Redesigning a nanobody against the acyl carrier protein MmaB

The target is the acyl carrier protein MmaB from Mycobacterium marinum.

Target sequence: MADPVRQRILLAVCDVLYIDETDLIDGDATDLRDLGLDSVRFVLLMKRLGVDRESELPSRLAENLSIEGWVSELSQSELESPT

Starting nanobody, numbered sequentially along the chain: QVQLQESGGGLVQAGGSLRLSCAASGRSFSFLAMGWYRQAPGKEREFVATIGALGSADYADSVKGRFTISRDNAKNTVYLQMNSLKPEDTAVYYCAALDLSLLRGSLRRESTYDYWGQGTQVTVSS

Co-folded model of the target and the binder:
């Protein structure tokens, strides 16, 4: 089964950056800035992914701009808020 | 809303260095683009530098290589390091901010920014 957190991030990134998964030259480690991520697209992605703008999460996500980095950060956040 | 407070201005000799700070309060700093503008006596306010949420910086040609903009999200502060100062750099320096979720247009344009500080004077003597 695909990781649901990874899938959500991948779909959002592909939609906002107008890319598909084959553009990820280094797989999940691909630097999203190489694929057109800028400050505007980053804020759009934070809104799309439901990231709380008042939390520390946006700052941590901005420090590692890759799908694998975002999977790591958002998987930990999801575990801290079970329902 | 966002409130901005500049500091660090002063008198410095040509060739010297100075670091300006701008502390932001109010809304979350991580969603702000931050910029520096300056206005010399009798002149229009001009773009100096801008820094996006991801730390990508852009500079006016007249300051490239001498000025560095940076941000510290933990302190809600943006900085302008000014090296190799010239008398032509004499101006009031203003900090500006924009919530990037509302961005329409260029971060170089003065009218793009909704929030402004009071300014800090930088004077470079020959």

All the structures and binding outcomes here come from a prediction model, and none is measured.

Trial 1. What does L100W do to the starting design? The binder's Leu100, in the CDR3 loop, rests against Ser39 and Val43 on a target helix.

Result: The variant ranks lower, and the starting design stays. The model cannot place it on the target with confidence, perhaps because tryptophan's rigid double ring is too large for the space leucine fills.

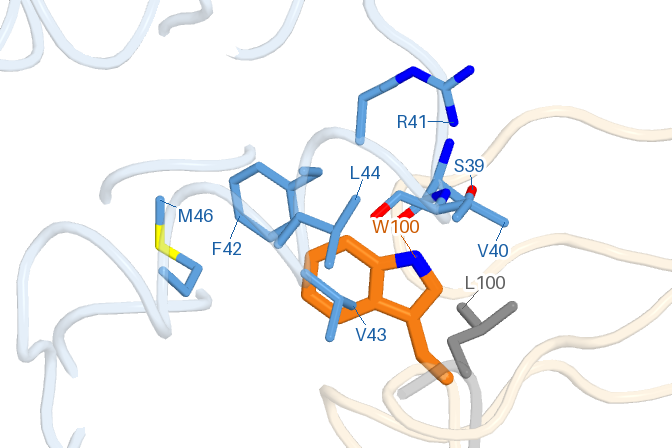
L100W overlaid on the earlier pose near target Ser39 and Val43, with the old side chain gray, the new one orange and target residues blue. Only one of the repeated predictions is pictured each time, with dashes for its possible hydrogen bonds; a bond that most other predictions lack is treated as absent in the text.

Trial 2. How does G52S + D99W fare? Binder Gly52 in CDR2 only grazes target Ser39, while Asp99 in CDR3 forms a salt bridge with target Arg53.

Result: Predicted binding is reduced, and no reliable pose emerges. Tryptophan cannot replace aspartate's negative charge, which is a plausible cause, but the effects of the two substitutions cannot be separated.

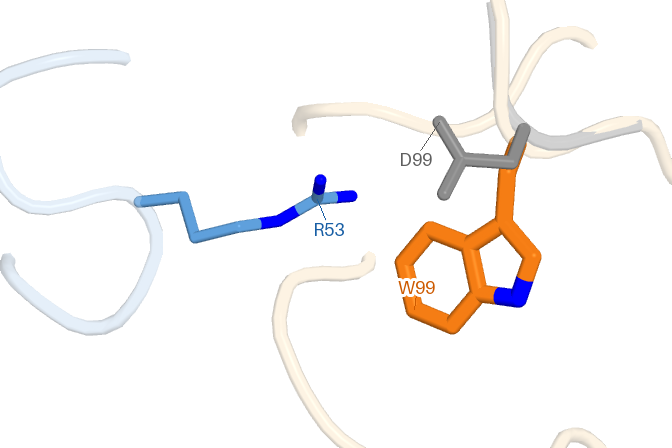
D99W overlaid on the earlier pose, beside target Arg53.

Trial 3. What about S28Y + A53L? Binder Ser28 in CDR1 hydrogen-bonds to both the backbone and side chain of target Arg53. In CDR2, the backbone of Ala53 hydrogen-bonds to target Ser39.

Result: This is a predicted loss, with the binder's placement left uncertain. Both substitutions add bulk where a small residue lies close to the target, so either might cause crowding.

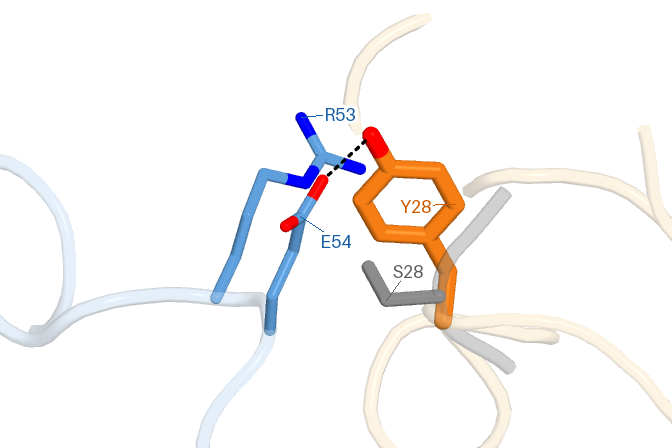
S28Y beside target Arg53 and Glu54.

Trial 4. What happens with D99L? It replaces the binder aspartate that pairs with target Arg53 with a nonpolar residue of similar shape.

Result: By the model, the variant is less likely to bind, and it has no dependable pose. Since leucine roughly keeps the shape, the missing charge is the likely reason.

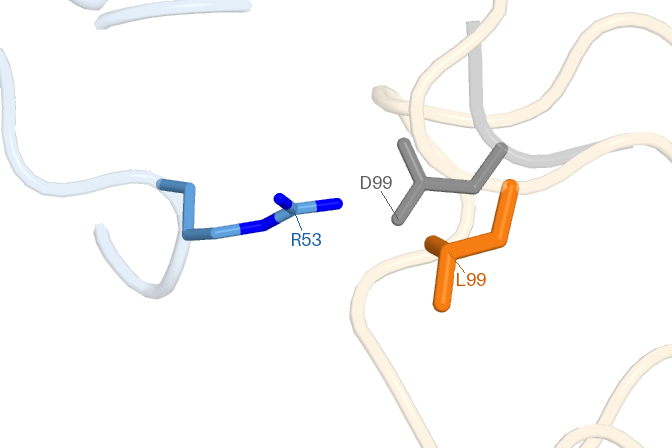
D99L overlaid on the earlier pose, beside target Arg53.

Trial 5. What is the effect of S30M? Binder Ser30, in CDR1, makes a hydrogen bond to target Ser59.

Result: Predicted binding is improved, and S30M joins the best design so far. Met30 lies against target Phe42, Pro58 and Ser59. Elsewhere, binder Arg27 meets target Glu54, while binder Leu54 loses touch with target Ala62. Covering this largely nonpolar patch appears to be worth more than serine's hydrogen bond, which water can readily replace.

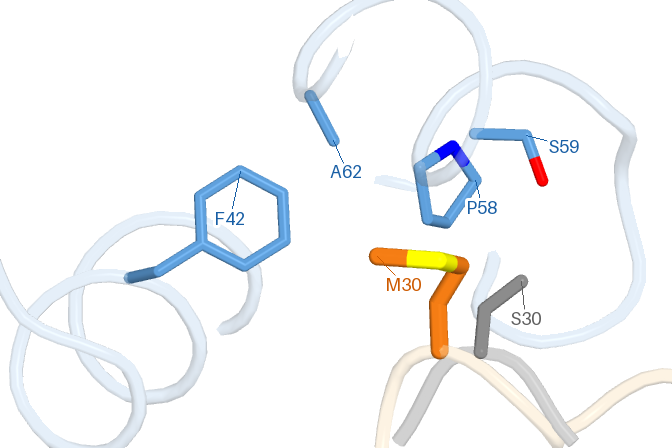
S30M with target Phe42, Pro58, Ser59 and Ala62.

Trial 6. How does L54M compare? Binder Leu54 in CDR2 nestles among target Leu37, Asp38, Ser39, Phe42 and Leu65, and its backbone hydrogen-bonds to that serine.

Result: It ranks far lower, and the model finds no convincing arrangement for the complex. Methionine is also hydrophobic, but unbranched and more flexible, so this pocket seems to select for leucine's shape as well.

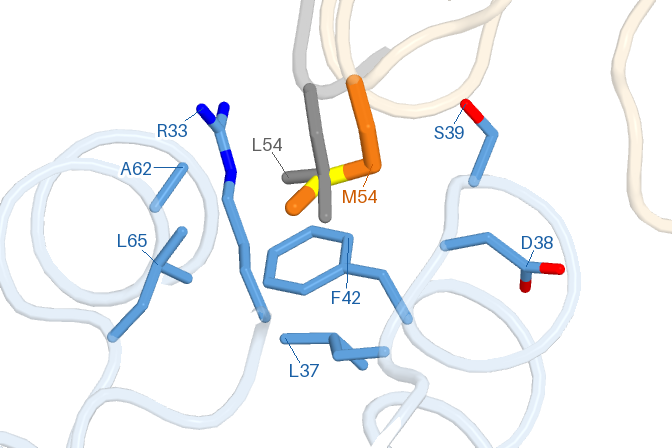
L54M among target Leu37, Asp38, Ser39, Phe42 and Leu65.

Trial 7. What comes of L32Y + T112A? Neither binder residue, Leu32 in CDR1 or Thr112 in CDR3, keeps a consistent contact with the target.

Result: The pair gives a predicted gain, and both substitutions are carried forward. Tyr32 just brushes target Arg53, and Ala112 has no lasting contact. Binder Ser28 regains a hydrogen bond to the backbone of target Arg53, seen in the starting design. An indirect effect on loop shape is possible, but the contacts do not show which substitution helps.

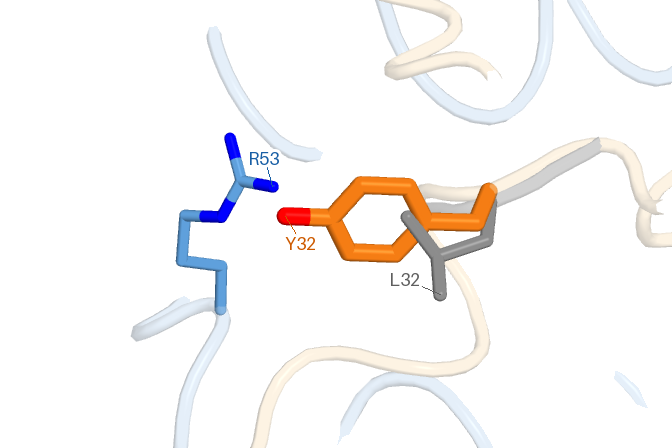
L32Y near target Arg53.

Trial 8. What does G52L change? Binder Gly52 has no side chain and makes only glancing contact with target Ser39.

Result: The variant ranks lower. Leu52 now presses against target Ser39, but binder Leu100 loses its contact with that serine. The new side chain may be competing with a neighbor for the same surface.

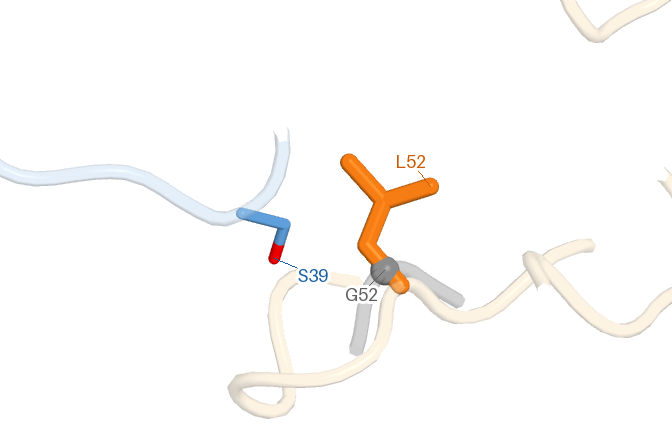
G52L next to target Ser39.

Trial 9. How does the design respond to Y32E? Binder Tyr32 sits at the edge of the interface, lightly touching target Arg53.

Result: Predicted binding is sharply reduced, with no trustworthy pose. An acid near an arginine does not guarantee a useful salt bridge. The tyrosine ring may support the binder's loops in a way glutamate cannot, though its faint target contact does not explain so large a loss.

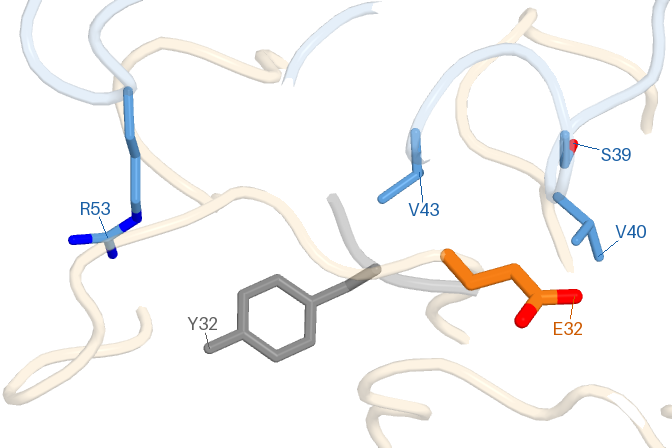
Y32E with target Ser39, Val40, Val43 and Arg53.

Trial 10. Where does R27K + L103E land? Binder Arg27 in CDR1 leans on target Glu54, and Leu103 in CDR3 skims target Val40.

Result: Predicted binding is essentially unchanged, and neither substitution is kept. Lys27 and Glu103 make the same contacts as the residues they replace. Lysine preserves the positive charge, and position 103 is probably exposed enough to accept an acid.

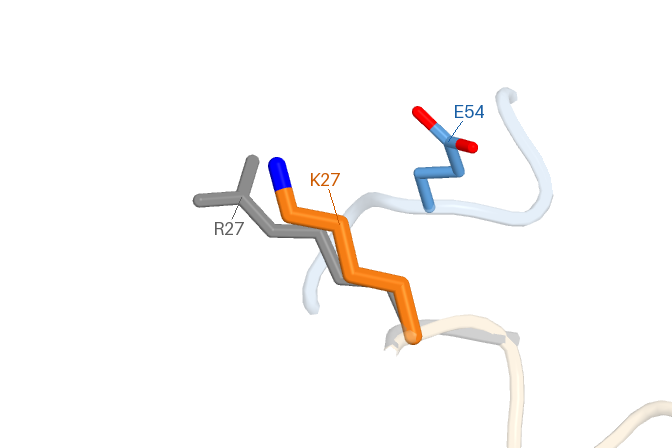
R27K beside target Glu54.

Trial 11. What follows from M30S + L100Y? Binder Met30 covers target Phe42, Pro58 and Ser59, while binder Leu100 sits against target Ser39 and Val43.

Result: The predicted loss is large. Ser30 keeps only target Pro58, whereas Tyr100 retains leucine's contacts and adds target Val40. Binder Ser28 loses contacts with target Arg53 and bonds through its backbone to target Glu54. Binder Arg27 gains a salt bridge to that glutamate, and binder Leu54 reaches target Ala62 again. Undoing the gain of trial 5 probably contributes, but tyrosine's share is unknown.

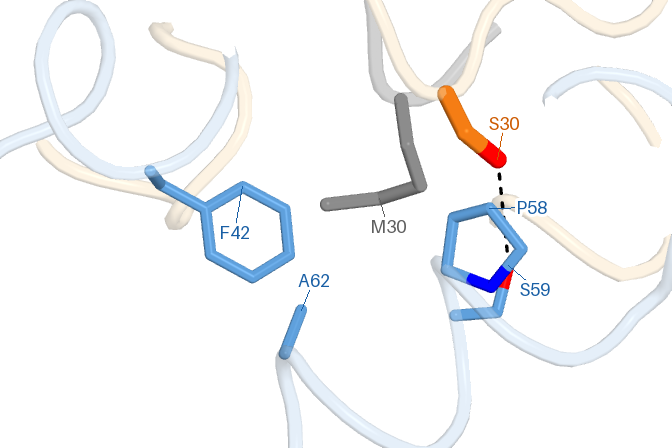
M30S with target Phe42, Pro58, Ser59 and Ala62.

Trial 12. What does S28N do? Binder Ser28 fits against target Arg53, hydrogen-bonding to its backbone and side chain.

Result: The model rates this variant much less likely to bind. Asn28 still touches the arginine, but the hydrogen bonds are gone. Although asparagine is polar too, its extra length probably puts its bonding groups out of position.

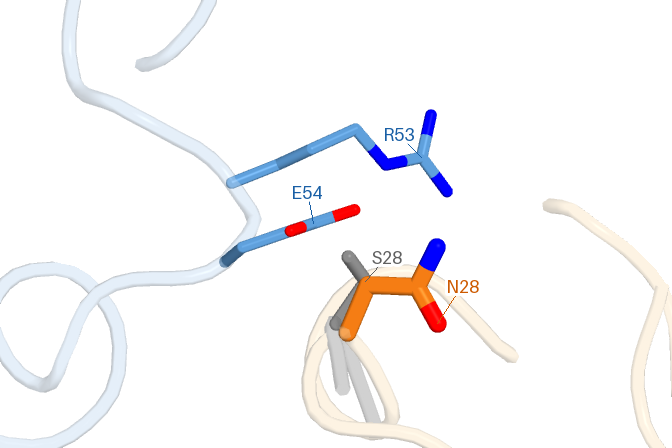
S28N beside target Arg53 and Glu54.

Trial 13. How does A53Y turn out? Binder Ala53 engages target Ser39 through a backbone hydrogen bond.

Result: It ranks far below the best design so far. Tyr53 keeps that bond and reaches target Ala62, but binder Ser28 loses its hold on target Arg53. A large ring in CDR2 may shift the whole binder enough to disturb CDR1.

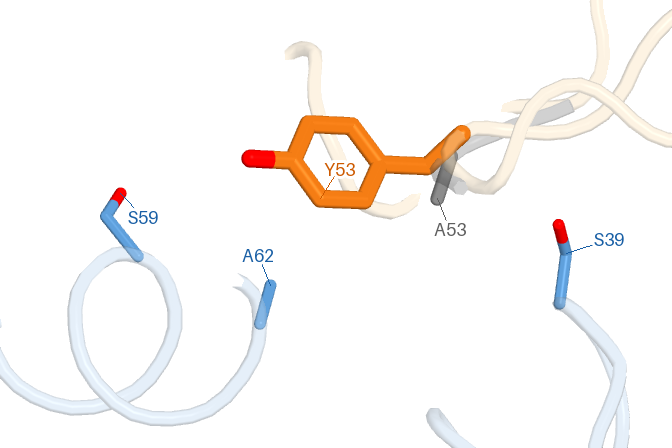
A53Y with target Ser39, Ser59 and Ala62.

Trial 14. What happens with A53P? The same binder alanine, with its backbone bond to target Ser39, becomes proline.

Result: The variant ranks higher and becomes the best design so far. Pro53, which has no backbone NH, gives up the hydrogen bond and sits against target Ser39, while binder Arg27 gains a salt bridge with target Glu54. The compact ring may hold CDR2 in a suitable shape without adding much bulk.

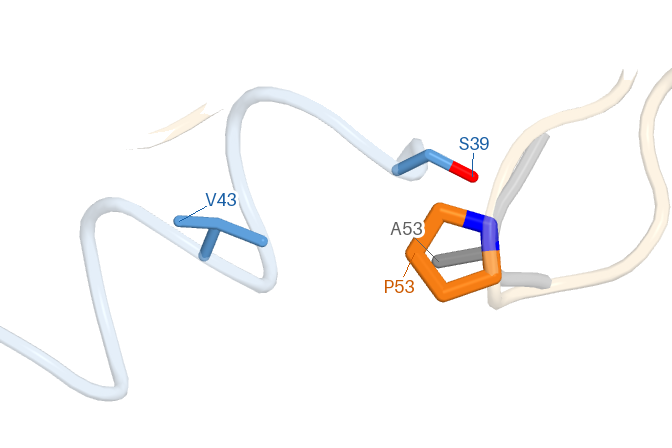
A53P near target Ser39 and Val43.

Trial 15. What is the effect of F31Q + P53I? Binder Phe31 in CDR1 is tucked among target Val43, Met46, Arg53 and Pro58, and binder Pro53 rests on target Ser39.

Result: Predicted binding is greatly reduced. Gln31 trades the ring's packing for a hydrogen bond to target Arg53. Ile53 contacts target Ser39 and Phe42 and restores the backbone bond to the serine. Binder Ser28 leaves target Arg53 for Glu54. Uncovering the hydrophobic patch is a plausible cause, though losing proline may matter too.

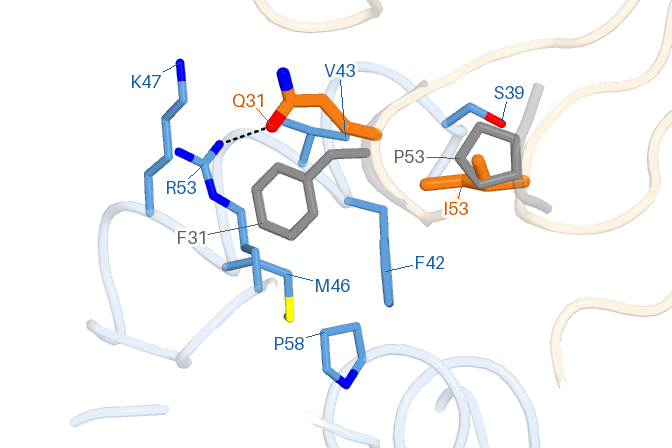
F31Q + P53I with target Ser39, Phe42, Val43, Met46, Arg53 and Pro58.

Trial 16. How does L100W fare on the best design so far? Binder Leu100 still lies against target Ser39 and Val43.

Result: It brings a large predicted loss, and as in trial 1 the model cannot settle on a pose. The intervening substitutions have apparently made no room for tryptophan against this helix.

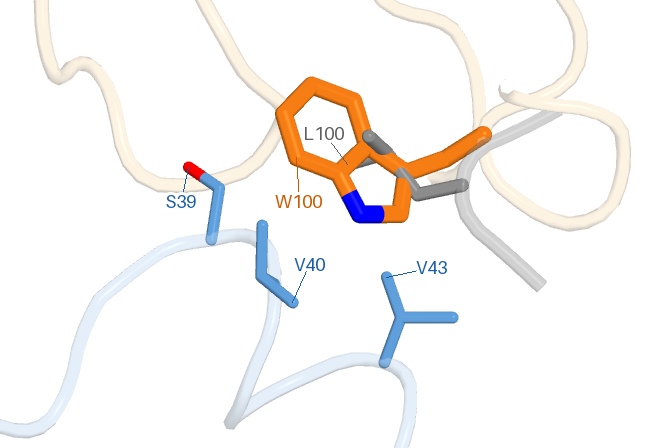
L100W near target Ser39, Val40 and Val43.

Trial 17. What about M30L? In the best design so far, binder Met30 contacts target Pro58 and Ser59.

Result: The leucine variant ranks lower. It touches the same residues, so the contacts do not explain the difference. Methionine's longer, more flexible chain may simply follow this surface better.

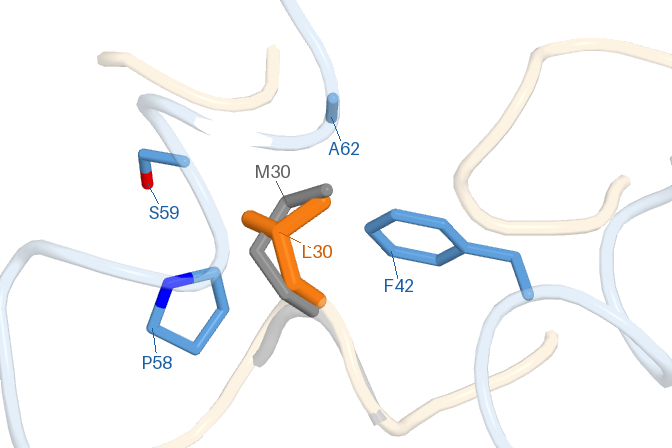
M30L with target Phe42, Pro58, Ser59 and Ala62.

Trial 18. What does D99Q change? Binder Asp99, the salt-bridge partner of target Arg53, becomes polar but neutral.

Result: Binding is far less likely, by the model. Gln99 scarcely reaches the arginine, and hydrogen bonds disappear between binder Ser101 and target Arg53 and between the backbone of binder Leu54 and target Ser39. Together with D99L, this suggests that the negative charge helps hold the wider interface in place.

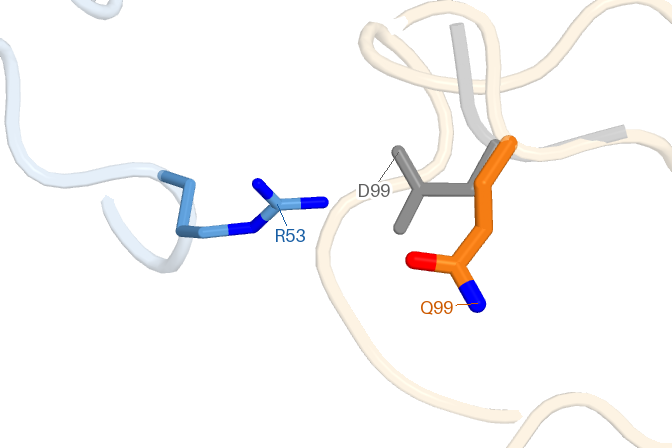
D99Q beside target Arg53.

Trial 19. How does S28R compare? Binder Ser28 lies against target Arg53 and hydrogen-bonds to it, with target Glu54 next along the loop.

Result: The variant ranks far lower. Arg28 forms a salt bridge with target Glu54, but loses serine's hydrogen bonds and brings a positive charge up against target Arg53. Binder Arg27 loses its own bridge to the glutamate, and binder Ser101 no longer packs against target Lys47. The new bridge seems merely to displace an existing one while adding repulsion.

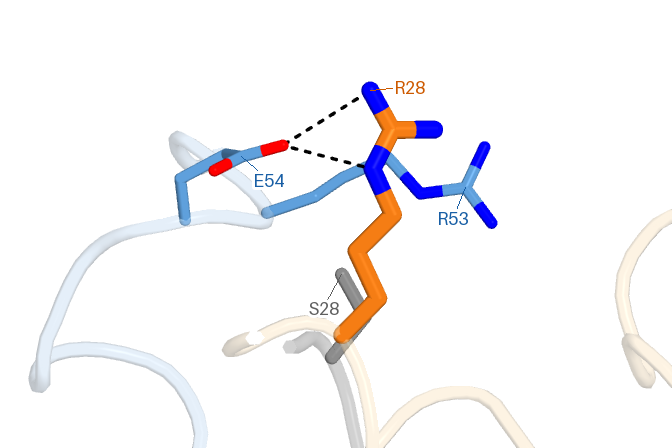
S28R beside target Arg53 and Glu54.

The best design overall comes from trial 14 and carries S30M + L32Y + A53P + T112A. It ranks far higher than the starting design, and the model is confident in its interface.

Final sequence: QVQLQESGGGLVQAGGSLRLSCAASGRSFMFYAMGWYRQAPGKEREFVATIGPLGSADYADSVKGRFTISRDNAKNTVYLQMNSLKPEDTAVYYCAALDLSLLRGSLRRESAYDYWGQGTQVTVSS

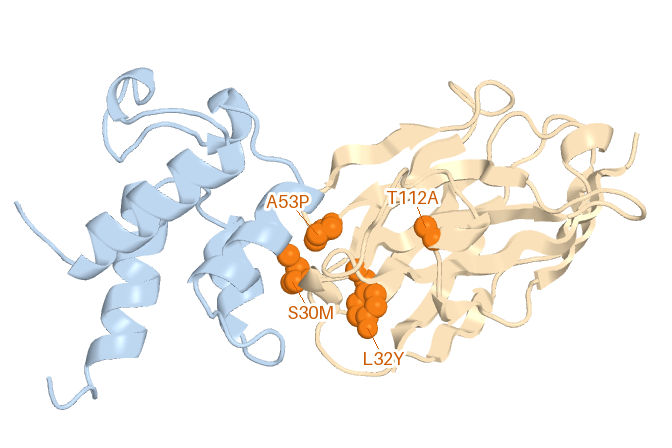
The final complex, with the target pale blue, the binder pale orange and the side chains that differ from the start as orange spheres.

The predictions favor a binder that combines closely fitted nonpolar side chains on MmaB's helices with precise polar contacts on the loop holding target Arg53. On the nonpolar side, binder Leu54 fills the pocket around target Leu37, Phe42, Ala62 and Leu65, and binder Leu100 covers target Ser39 and Val43. Binder Phe31 lies over target Val43, Met46 and Pro58, although it is never varied alone. Among the residues tried, flexible methionine does best at binder position 30 and compact proline at 53. Binder Tyr32 and Ala112 help as a pair, for reasons the contacts leave unclear.

Around target Arg53, the model prefers a negative charge at binder position 99 and a small hydrogen-bonding serine at 28. Binder Ser101 also bonds to that arginine and to target Lys47, while a positive residue at binder position 27 suits target Glu54.

The changes to avoid, by these predictions, are added bulk at binder positions 28, 52 and 100, a large ring at 53, methionine at 54, glutamate at 32 and a neutral residue at 99. Above all, the predictions favor preserving the bonds around target Arg53, since variants that lose them rank far lower even when they gain contacts elsewhere.